The target is a bacterial phosphoglycolate phosphatase: MQKTWLFLDFDNTLMATEQFGVPTLIERFNELYSHLIKRKLTLVEFKQHFHGQARETLCENMSKYFNIHVDYAVLYDAREWRMMQYLQQLHEGVPMAPNLIETLTKLISHNTILSFVSNNPIQRALTAMRFATNAQGDRLASFFGTRFFEAGDAQKPKPDVYLRAMAQVAADPQKCFAVEDSITGVTAAIQAGITTFGFTGFADEPTQMKTKLLEKGCVEVFNDWKDFQGIYDVYKKA

The starting binder is a nanobody: DVQLQESGGGLVQAGGSLRLSCAASGSIDDFRLMGWWRQAPGKEREFVARINIRGIIYLADSVKGRFTISIDSAENTLALQMNRLKPEDTAVYYCFAYGGAQYWGQGTQVTVSS

The two are predicted to dock like this:
Amino acid sequence: MQKTWLFLDFDNTLMATEQFGVPTLIERFNELYSHLIKRKLTLVEFKQHFHGQARETLCENMSKYFNIHVDYAVLYDAREWRMMQYLQQLHEGVPMAPNLIETLTKLISHNTILSFVSNNPIQRALTAMRFATNAQGDRLASFFGTRFFEAGDAQKPKPDVYLRAMAQVAADPQKCFAVEDSITGVTAAIQAGITTFGFTGFADEPTQMKTKLLEKGCVEVFNDWKDFQGIYDVYKKA
Amino acid sequence: DVQLQESGGGLVQAGGSLRLSCAASGSIDDFRLMGWWRQAPGKEREFVARINIRGIIYLADSVKGRFTISIDSAENTLALQMNRLKPEDTAVYYCFAYGGAQYWGQGTQVTVSS
């Protein structure tokens, strides 16, 4: 079996983590600003006006929308610690994508090298894995060995994190593949020259997201990891 | 490296048909994705049609029912059959291929007069 390299996004690709980031941000916003605007920002209002925006743009838009000054450094102060506190209080934990462990185990047994590639800090992902509802988080983390790559200053959609990951694992560029759930992530992987698949299993609007991911250049889009092996086998032989 | 060359563009009356062809210098079987994108004057390049290595076809909503994409392995070409053309289809059409790297053709002009 030929060696191949698969680079995996984490958030809403392997685990359903975006559902938890927004509540902690809203909680912090309300702690800081609810008395100034004389009401609380709700999840519904956030999704309608602010969802999907980069941190700086979000702060600017919130400032305009509420007619206040939302300071980036203050809003995002201790962000990772606040996320960790929220995750520790969850009774249900953080959902892992269905059929993920079985699929990744099979890929590894067929000579696929797995790497973790994220815009977010590695420690956030490790925390989410510890709180996985299926108790398989340590096993998931073990699949990557030392191959954890976070973007840092050069965030997706820039290809930098993928290019660095490929170089550090000494991957053959012709045998590199990626799975992403977002336009931002797909753009980064494709700019790095990586054959990219889209995952929509956690998408709010899966049909619409599938269309966008295909148009961005994903070779295929899937919504359940149980289907991935059959798809992957075709492309790794090509 | 791989070179893509489009042909078959031209001027056509609204409601007419054109068939674009894209010849590849390398084996067409080496590509994981092939397709057509277009760019109208003053607009960004937009997706038209694609076919992947499994033969799965996806078309932009604006061309569904009117355009057909196909691969001719014997001739080593990618084709776009365009029927019931509209003035809005006027653009430069680019052949695209992906197989570890991205390859674009030089483009062929399609002009649909009313």

The site spans helical target residues, including T211, L214, E215, V234 and Y235, the strand residues F177, T195 and E220, and nearby loops, notably G217 to V219. The nanobody meets it with R32 from CDR1, much of CDR2, Y98 from CDR3 and the framework residue F47. Numbering runs sequentially along each chain and follows no antibody scheme.

All structures and all effects on binding described here are computed, not measured. Each mutant is made from the best nanobody so far, called the parent, and compared with it.

The first mutant is R32V. In the parent, R32 hydrogen-bonds to target T195 and the backbone of target Q174, and lies against target F177, T195 and Y235. The predicted outcome is a large loss of affinity. No reliable binding pose emerges. Valine is probably too short to span this patch, and its side chain cannot form hydrogen bonds.

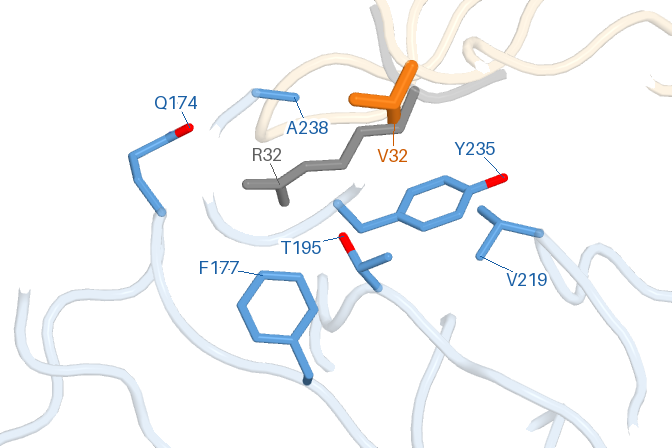
R32V is overlaid on the parent's pose, with the old side chain in gray, the new one in orange and target residues, including Q174, F177, T195 and Y235, in blue. Only one of the repeated predictions is pictured each time, with dashes for its possible hydrogen bonds; the description keeps to bonds found in a majority of the models.

N52R lengthens a CDR2 residue that hydrogen-bonds to target Y235 and the backbone of target V219. This mutant is expected to bind far less avidly than the parent. It cannot be placed on the target with confidence, perhaps because arginine overshoots partners that a compact amide reaches neatly.

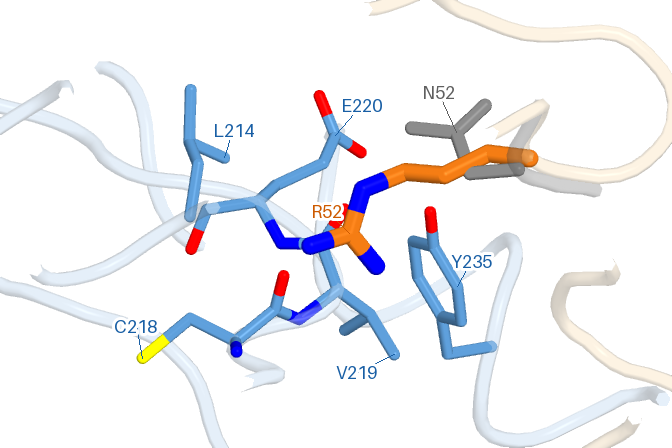
N52R is overlaid on the parent's pose beside target V219, E220 and Y235.

M34V shortens a CDR1 residue that makes no lasting contact with the target. The prediction is a better binder, and this mutant becomes the parent. Valine makes no lasting contact either, so the contacts do not explain the gain. The branched side chain may influence how the neighbouring loop sits.

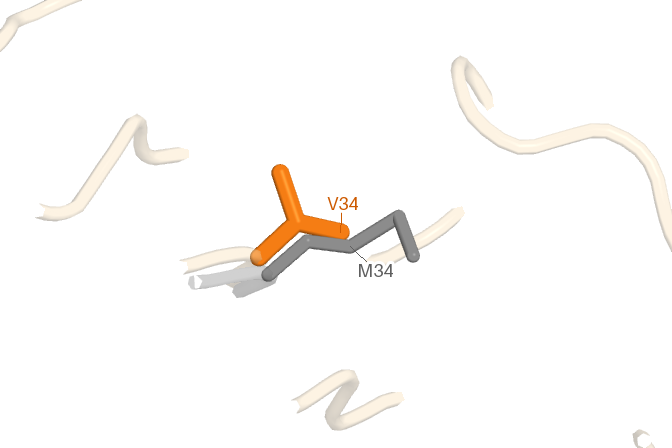
M34V is shown with no target residue near enough to draw.

R50D reverses the charge of a CDR2 residue that hydrogen-bonds to the backbone of target L214, C218 and V219. The edit leaves the modelled hold on the target much looser. The nanobody adopts a different pose, in which D50 forms a salt bridge with target R139. Aspartate cannot donate hydrogen bonds to backbone carbonyls, which may be why the original arrangement is lost.

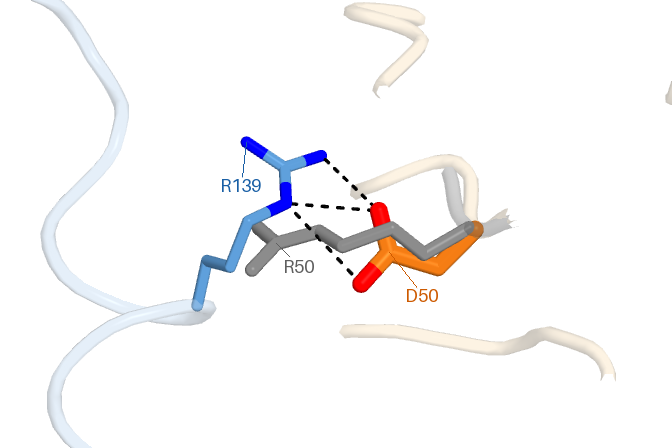
R50D is shown beside target R139, with the parent superposed on the mutant's pose.

R50K keeps the positive charge facing the same stretch of target backbone. The predicted outcome is a steep drop in affinity, with no dependable pose. Charge alone therefore seems insufficient: arginine's broad guanidinium group can reach several carbonyls at once, a geometry that lysine's single amine would struggle to copy.

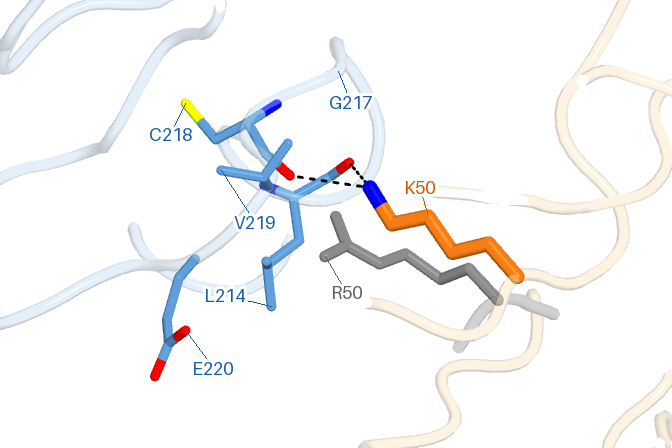
R50K is shown with target L214, C218 and V219.

N52H+R54V alters two CDR2 positions. In this parent, N52 hydrogen-bonds to target E220, Y235 and the V219 backbone, while R54 forms a salt bridge with target E220 and rests on target V234 and Y235. The mutant is expected to bind much more weakly, and its placement is uncertain. Valine cannot make the salt bridge and histidine may fit the amide's space poorly, but their effects cannot be separated.

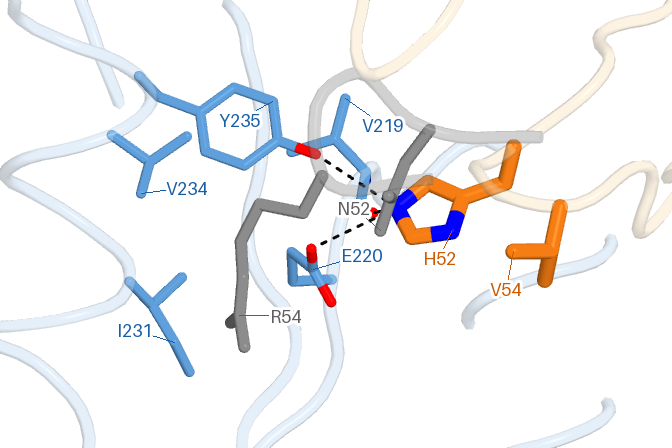
N52H+R54V is shown with target V219, E220, V234 and Y235.

L33S+R54N puts small polar residues in place of L33, which only grazes target G217 and V219, and R54, the charged partner of target E220. The prediction is a far worse binder, for which no convincing complex forms. Both mutants lacking R54 fare badly, which is consistent with a useful salt bridge, although each carries another edit that could be responsible.

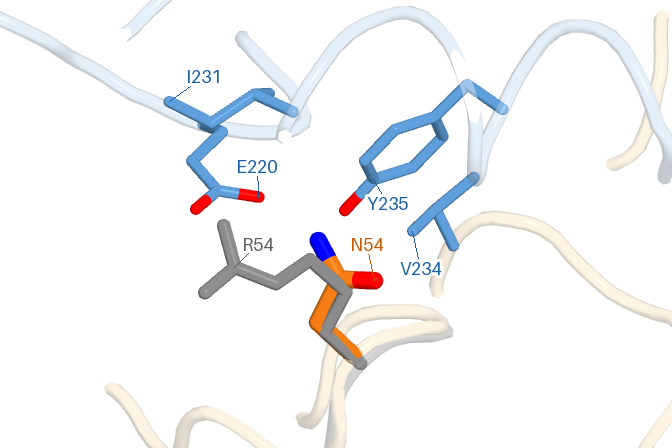
R54N is overlaid on the parent's pose near target E220, V234 and Y235.

I53R+G100D introduces two charges. The parent's I53 leans on target Y235, and G100 in CDR3 brushes target Q174 and G193. The pair leaves the predicted grip much weaker, and no pose can be trusted. Arginine may suit the aromatic contact less well than isoleucine, or aspartate may crowd a loop that needs glycine.

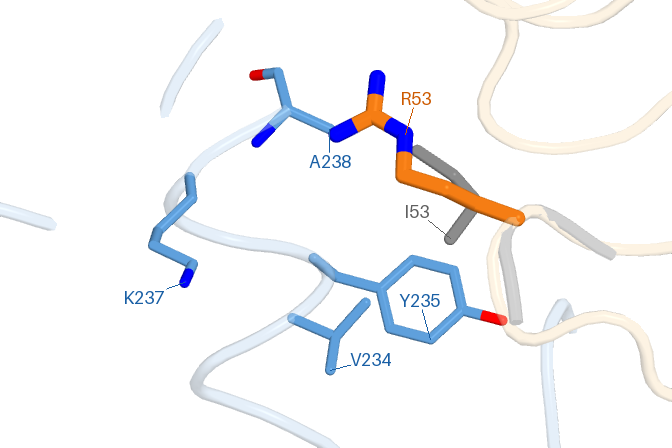
I53R is overlaid on the parent's pose near target Y235, K237 and A238.

Y58F+Q102E makes two modest changes. The parent's Y58, in CDR2, hydrogen-bonds to target T211 and sits against target T211 and L214, while Q102 in CDR3 just reaches target I190. The predicted outcome is a gain of affinity, and both edits are carried forward.

F58 gives up the hydrogen bond but lies along target T211, L214 and E215, and E102 has no persistent contact. Elsewhere, binder I53 picks up target V234 and binder F47 loses target E215. The ring seems able to cover this helix without its hydroxyl, though the gain cannot be assigned to either edit.

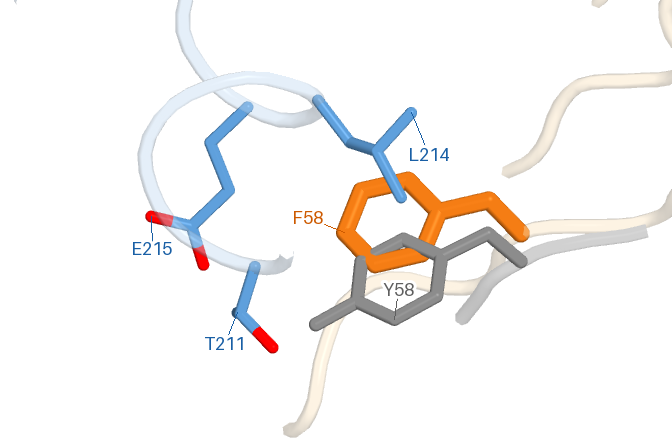
Y58F is shown against target T211, L214 and E215.

D29F+I56T changes D29 in CDR1, which has no regular target partner, and I56 in CDR2, which skims target E220. This mutant is predicted to bind less avidly than the parent. Neither new residue keeps a contact with the target.

Binder F47 regains target E215 and binder Y98 adds a hydrogen bond to the target I194 backbone. However, binder R32 loses a hydrogen bond to the target Y235 backbone, and binder N52 and R54 stop packing against target Y235 and I231, respectively. The cost may thus be indirect, arising from small shifts in the loops.

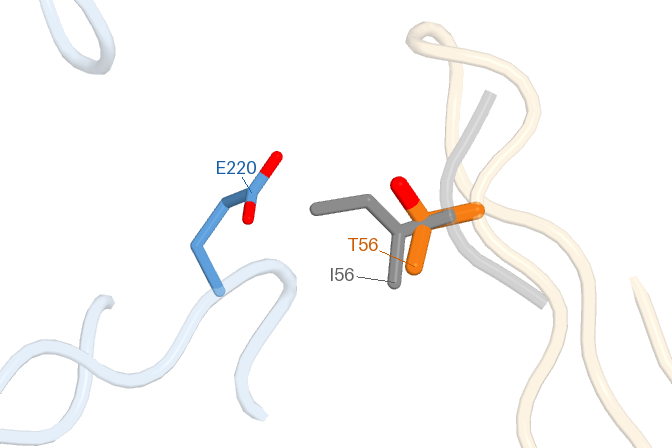
I56T is shown beside target E220.

R32Y+R50Y exchanges two arginines for aromatic rings. R32 covers the target patch around F177, T195 and Y235, and R50 bonds to the target backbone at L214, C218 and V219. The prediction is a much poorer binder, without a well-defined pose. Tyrosine offers bulk and a hydroxyl, but probably cannot reproduce arginine's flexible reach and spread of hydrogen-bond donors.

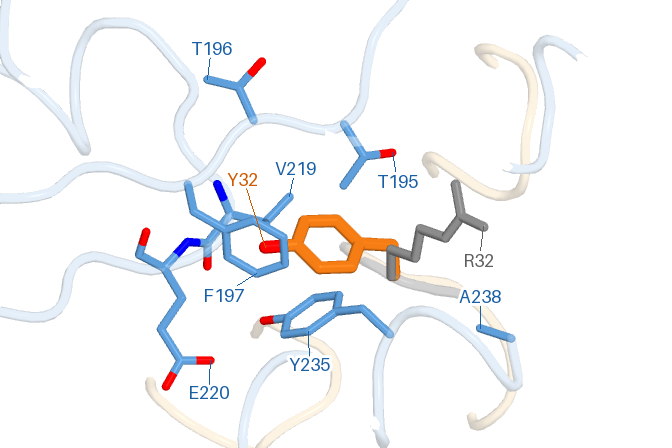
R32Y is overlaid on the parent's pose near target T195, F197 and Y235.

R32W+I56R replaces the arginine lying across target F177, T195 and Y235, and adds an arginine where I56 lightly meets target E220. The edits leave the computed hold far looser, with no credible placement. Any attraction between R56 and target E220 appears insufficient. Tryptophan may fit poorly at position 32, though R56 could also do harm.

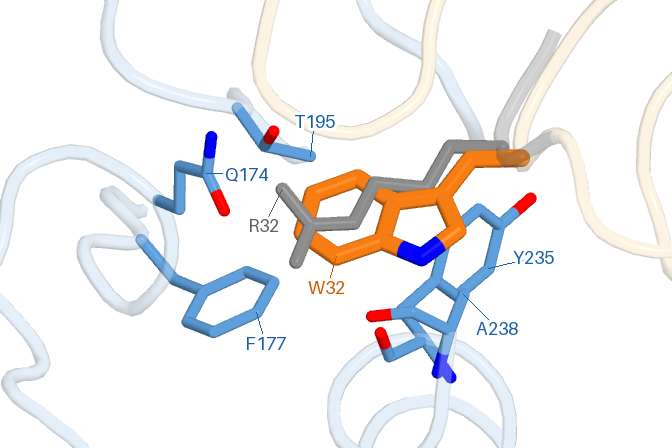
R32W is overlaid on the parent's pose among target Q174, F177, T195 and Y235.

I57T+Y98Q changes I57 in CDR2, which has no stable target contact, and Y98, which rests on target T195 and hydrogen-bonds to its side chain and backbone. The predicted outcome is higher affinity, so this mutant becomes the parent.

T57 also lacks a stable contact, and Q98 only brushes target I190, G217 and V219. Binder L33, F47 and R50 gain packing against target G217, E215 and L214, respectively. Meanwhile, binder R32 loses its bond to the target Y235 backbone, and binder N52 loses its bond to target E220 and its packing against target Y235. The nanobody may settle a little differently on the site, through either edit or both.

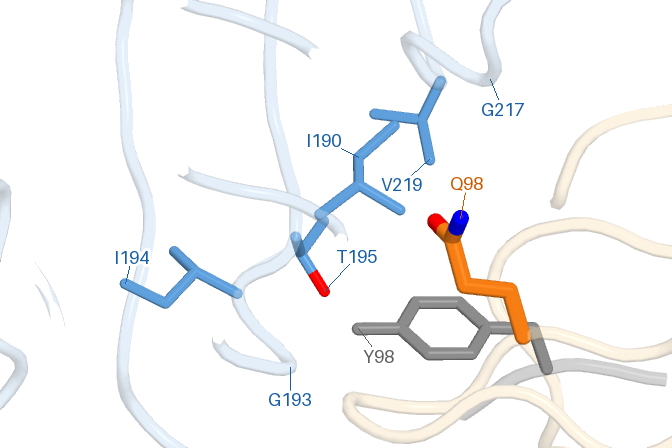
Y98Q is shown with target I190, T195, G217 and V219.

R32L puts a nonpolar side chain where arginine hydrogen-bonds to target Q174 and T195 and contacts target F177 and Y235. The mutant is expected to bind far less tightly than the parent. L32 still touches target T195 and Y235, but the hydrogen bonds and the F177 contact are gone. Binder N52 and R54 gain contacts, while binder L33, F47 and E102 lose theirs. Partial packing seems a poor substitute for arginine's length and polar tip.

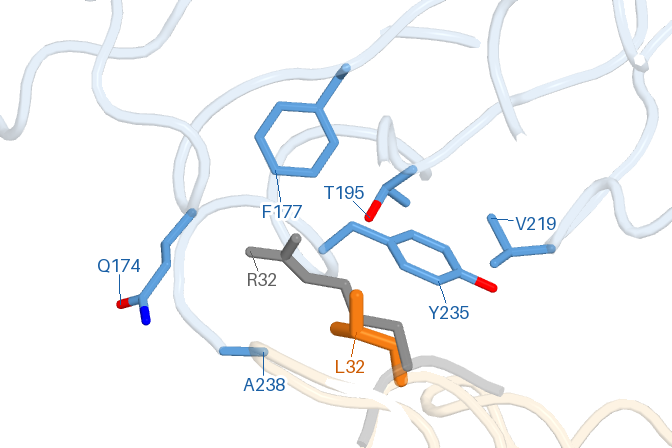
R32L is shown with target Q174, F177, T195 and Y235.

I53P+T57I replaces I53, now nestled against target Y235 and A238, and restores isoleucine at position 57, which has no steady partner. The prediction is a far weaker binder. P53 contacts target V234 and Y235, and I57 remains unengaged. Binder L33 shifts from target G217 to V219, while binder R50 and E102 lose packing against target V219 and I190, respectively. Proline may strain CDR2, but the reversal at position 57 could contribute too.

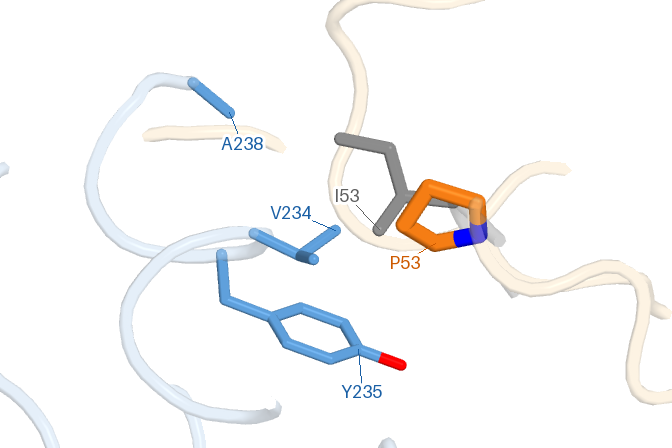
I53P is shown with target V234, Y235 and A238.

R32K+R50L keeps the charge of the residue bonded to target Q174 and T195, and removes it from the one bonded to the backbone of target L214, C218 and V219. The pair leaves the predicted hold much looser, and no clear pose results. Leucine's side chain cannot bond to the backbone and lysine may imitate arginine poorly, so either could account for the loss.

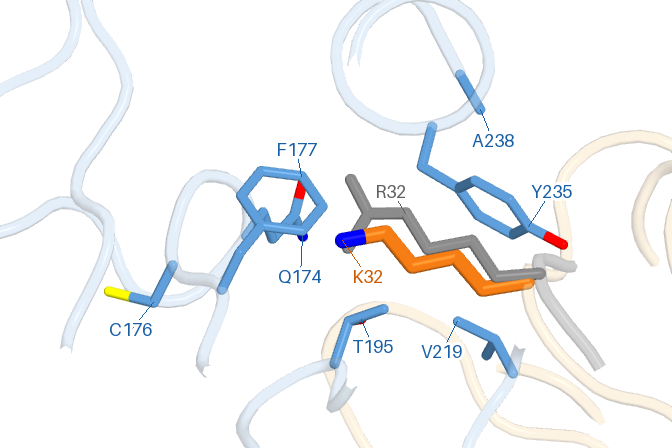
R32K is overlaid on the parent's pose near target Q174, F177, T195 and Y235.

The best design overall is M34V+I57T+Y58F+Y98Q+Q102E, which is predicted to bind far better than the starting nanobody. Its sequence is: DVQLQESGGGLVQAGGSLRLSCAASGSIDDFRLVGWWRQAPGKEREFVARINIRGITFLADSVKGRFTISIDSAENTLALQMNRLKPEDTAVYYCFAQGGAEYWGQGTQVTVSS

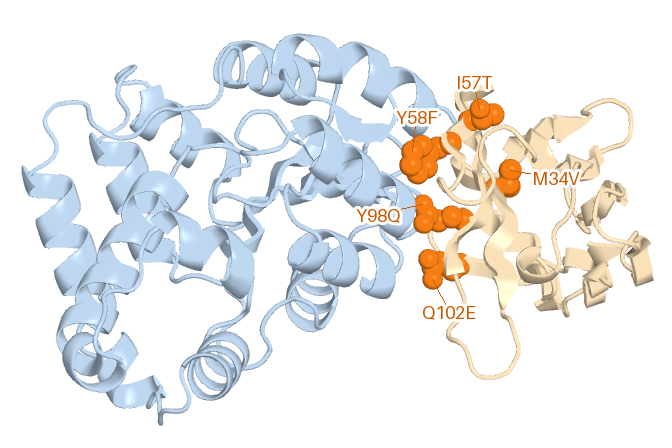
The whole final complex is shown with the target in pale blue, the binder in pale orange and the side chains that differ from the start as orange spheres.

For this target, the predictions favor a binder with arginine at positions 32 and 50. R32 lies across target F177, T195 and Y235 and reaches the Q174 backbone, while R50 hydrogen-bonds to the target backbone at L214, C218 and V219. A compact asparagine is favored at binder position 52, facing target V219 and Y235, and valine is preferred to methionine at position 34, off the contact surface.

On the weaker evidence of paired edits, the predictions also favor nonpolar I53 against target Y235 and A238, positively charged R54 beside target E220, and aromatic F58 along target T211, L214 and E215. Binder L33, F47 and E102 complete the interface at target G217, E215 and I190, and position 98 need not be aromatic, at least alongside T57.

The edits to avoid are those that remove the arginine at 32 or 50, even for lysine at 50, or that put a long, charged side chain at 52. Proline or arginine at 53 and loss of the charge at 54 also look risky. The predicted gains come from modest changes around these central contacts, with the residues that make them left in place.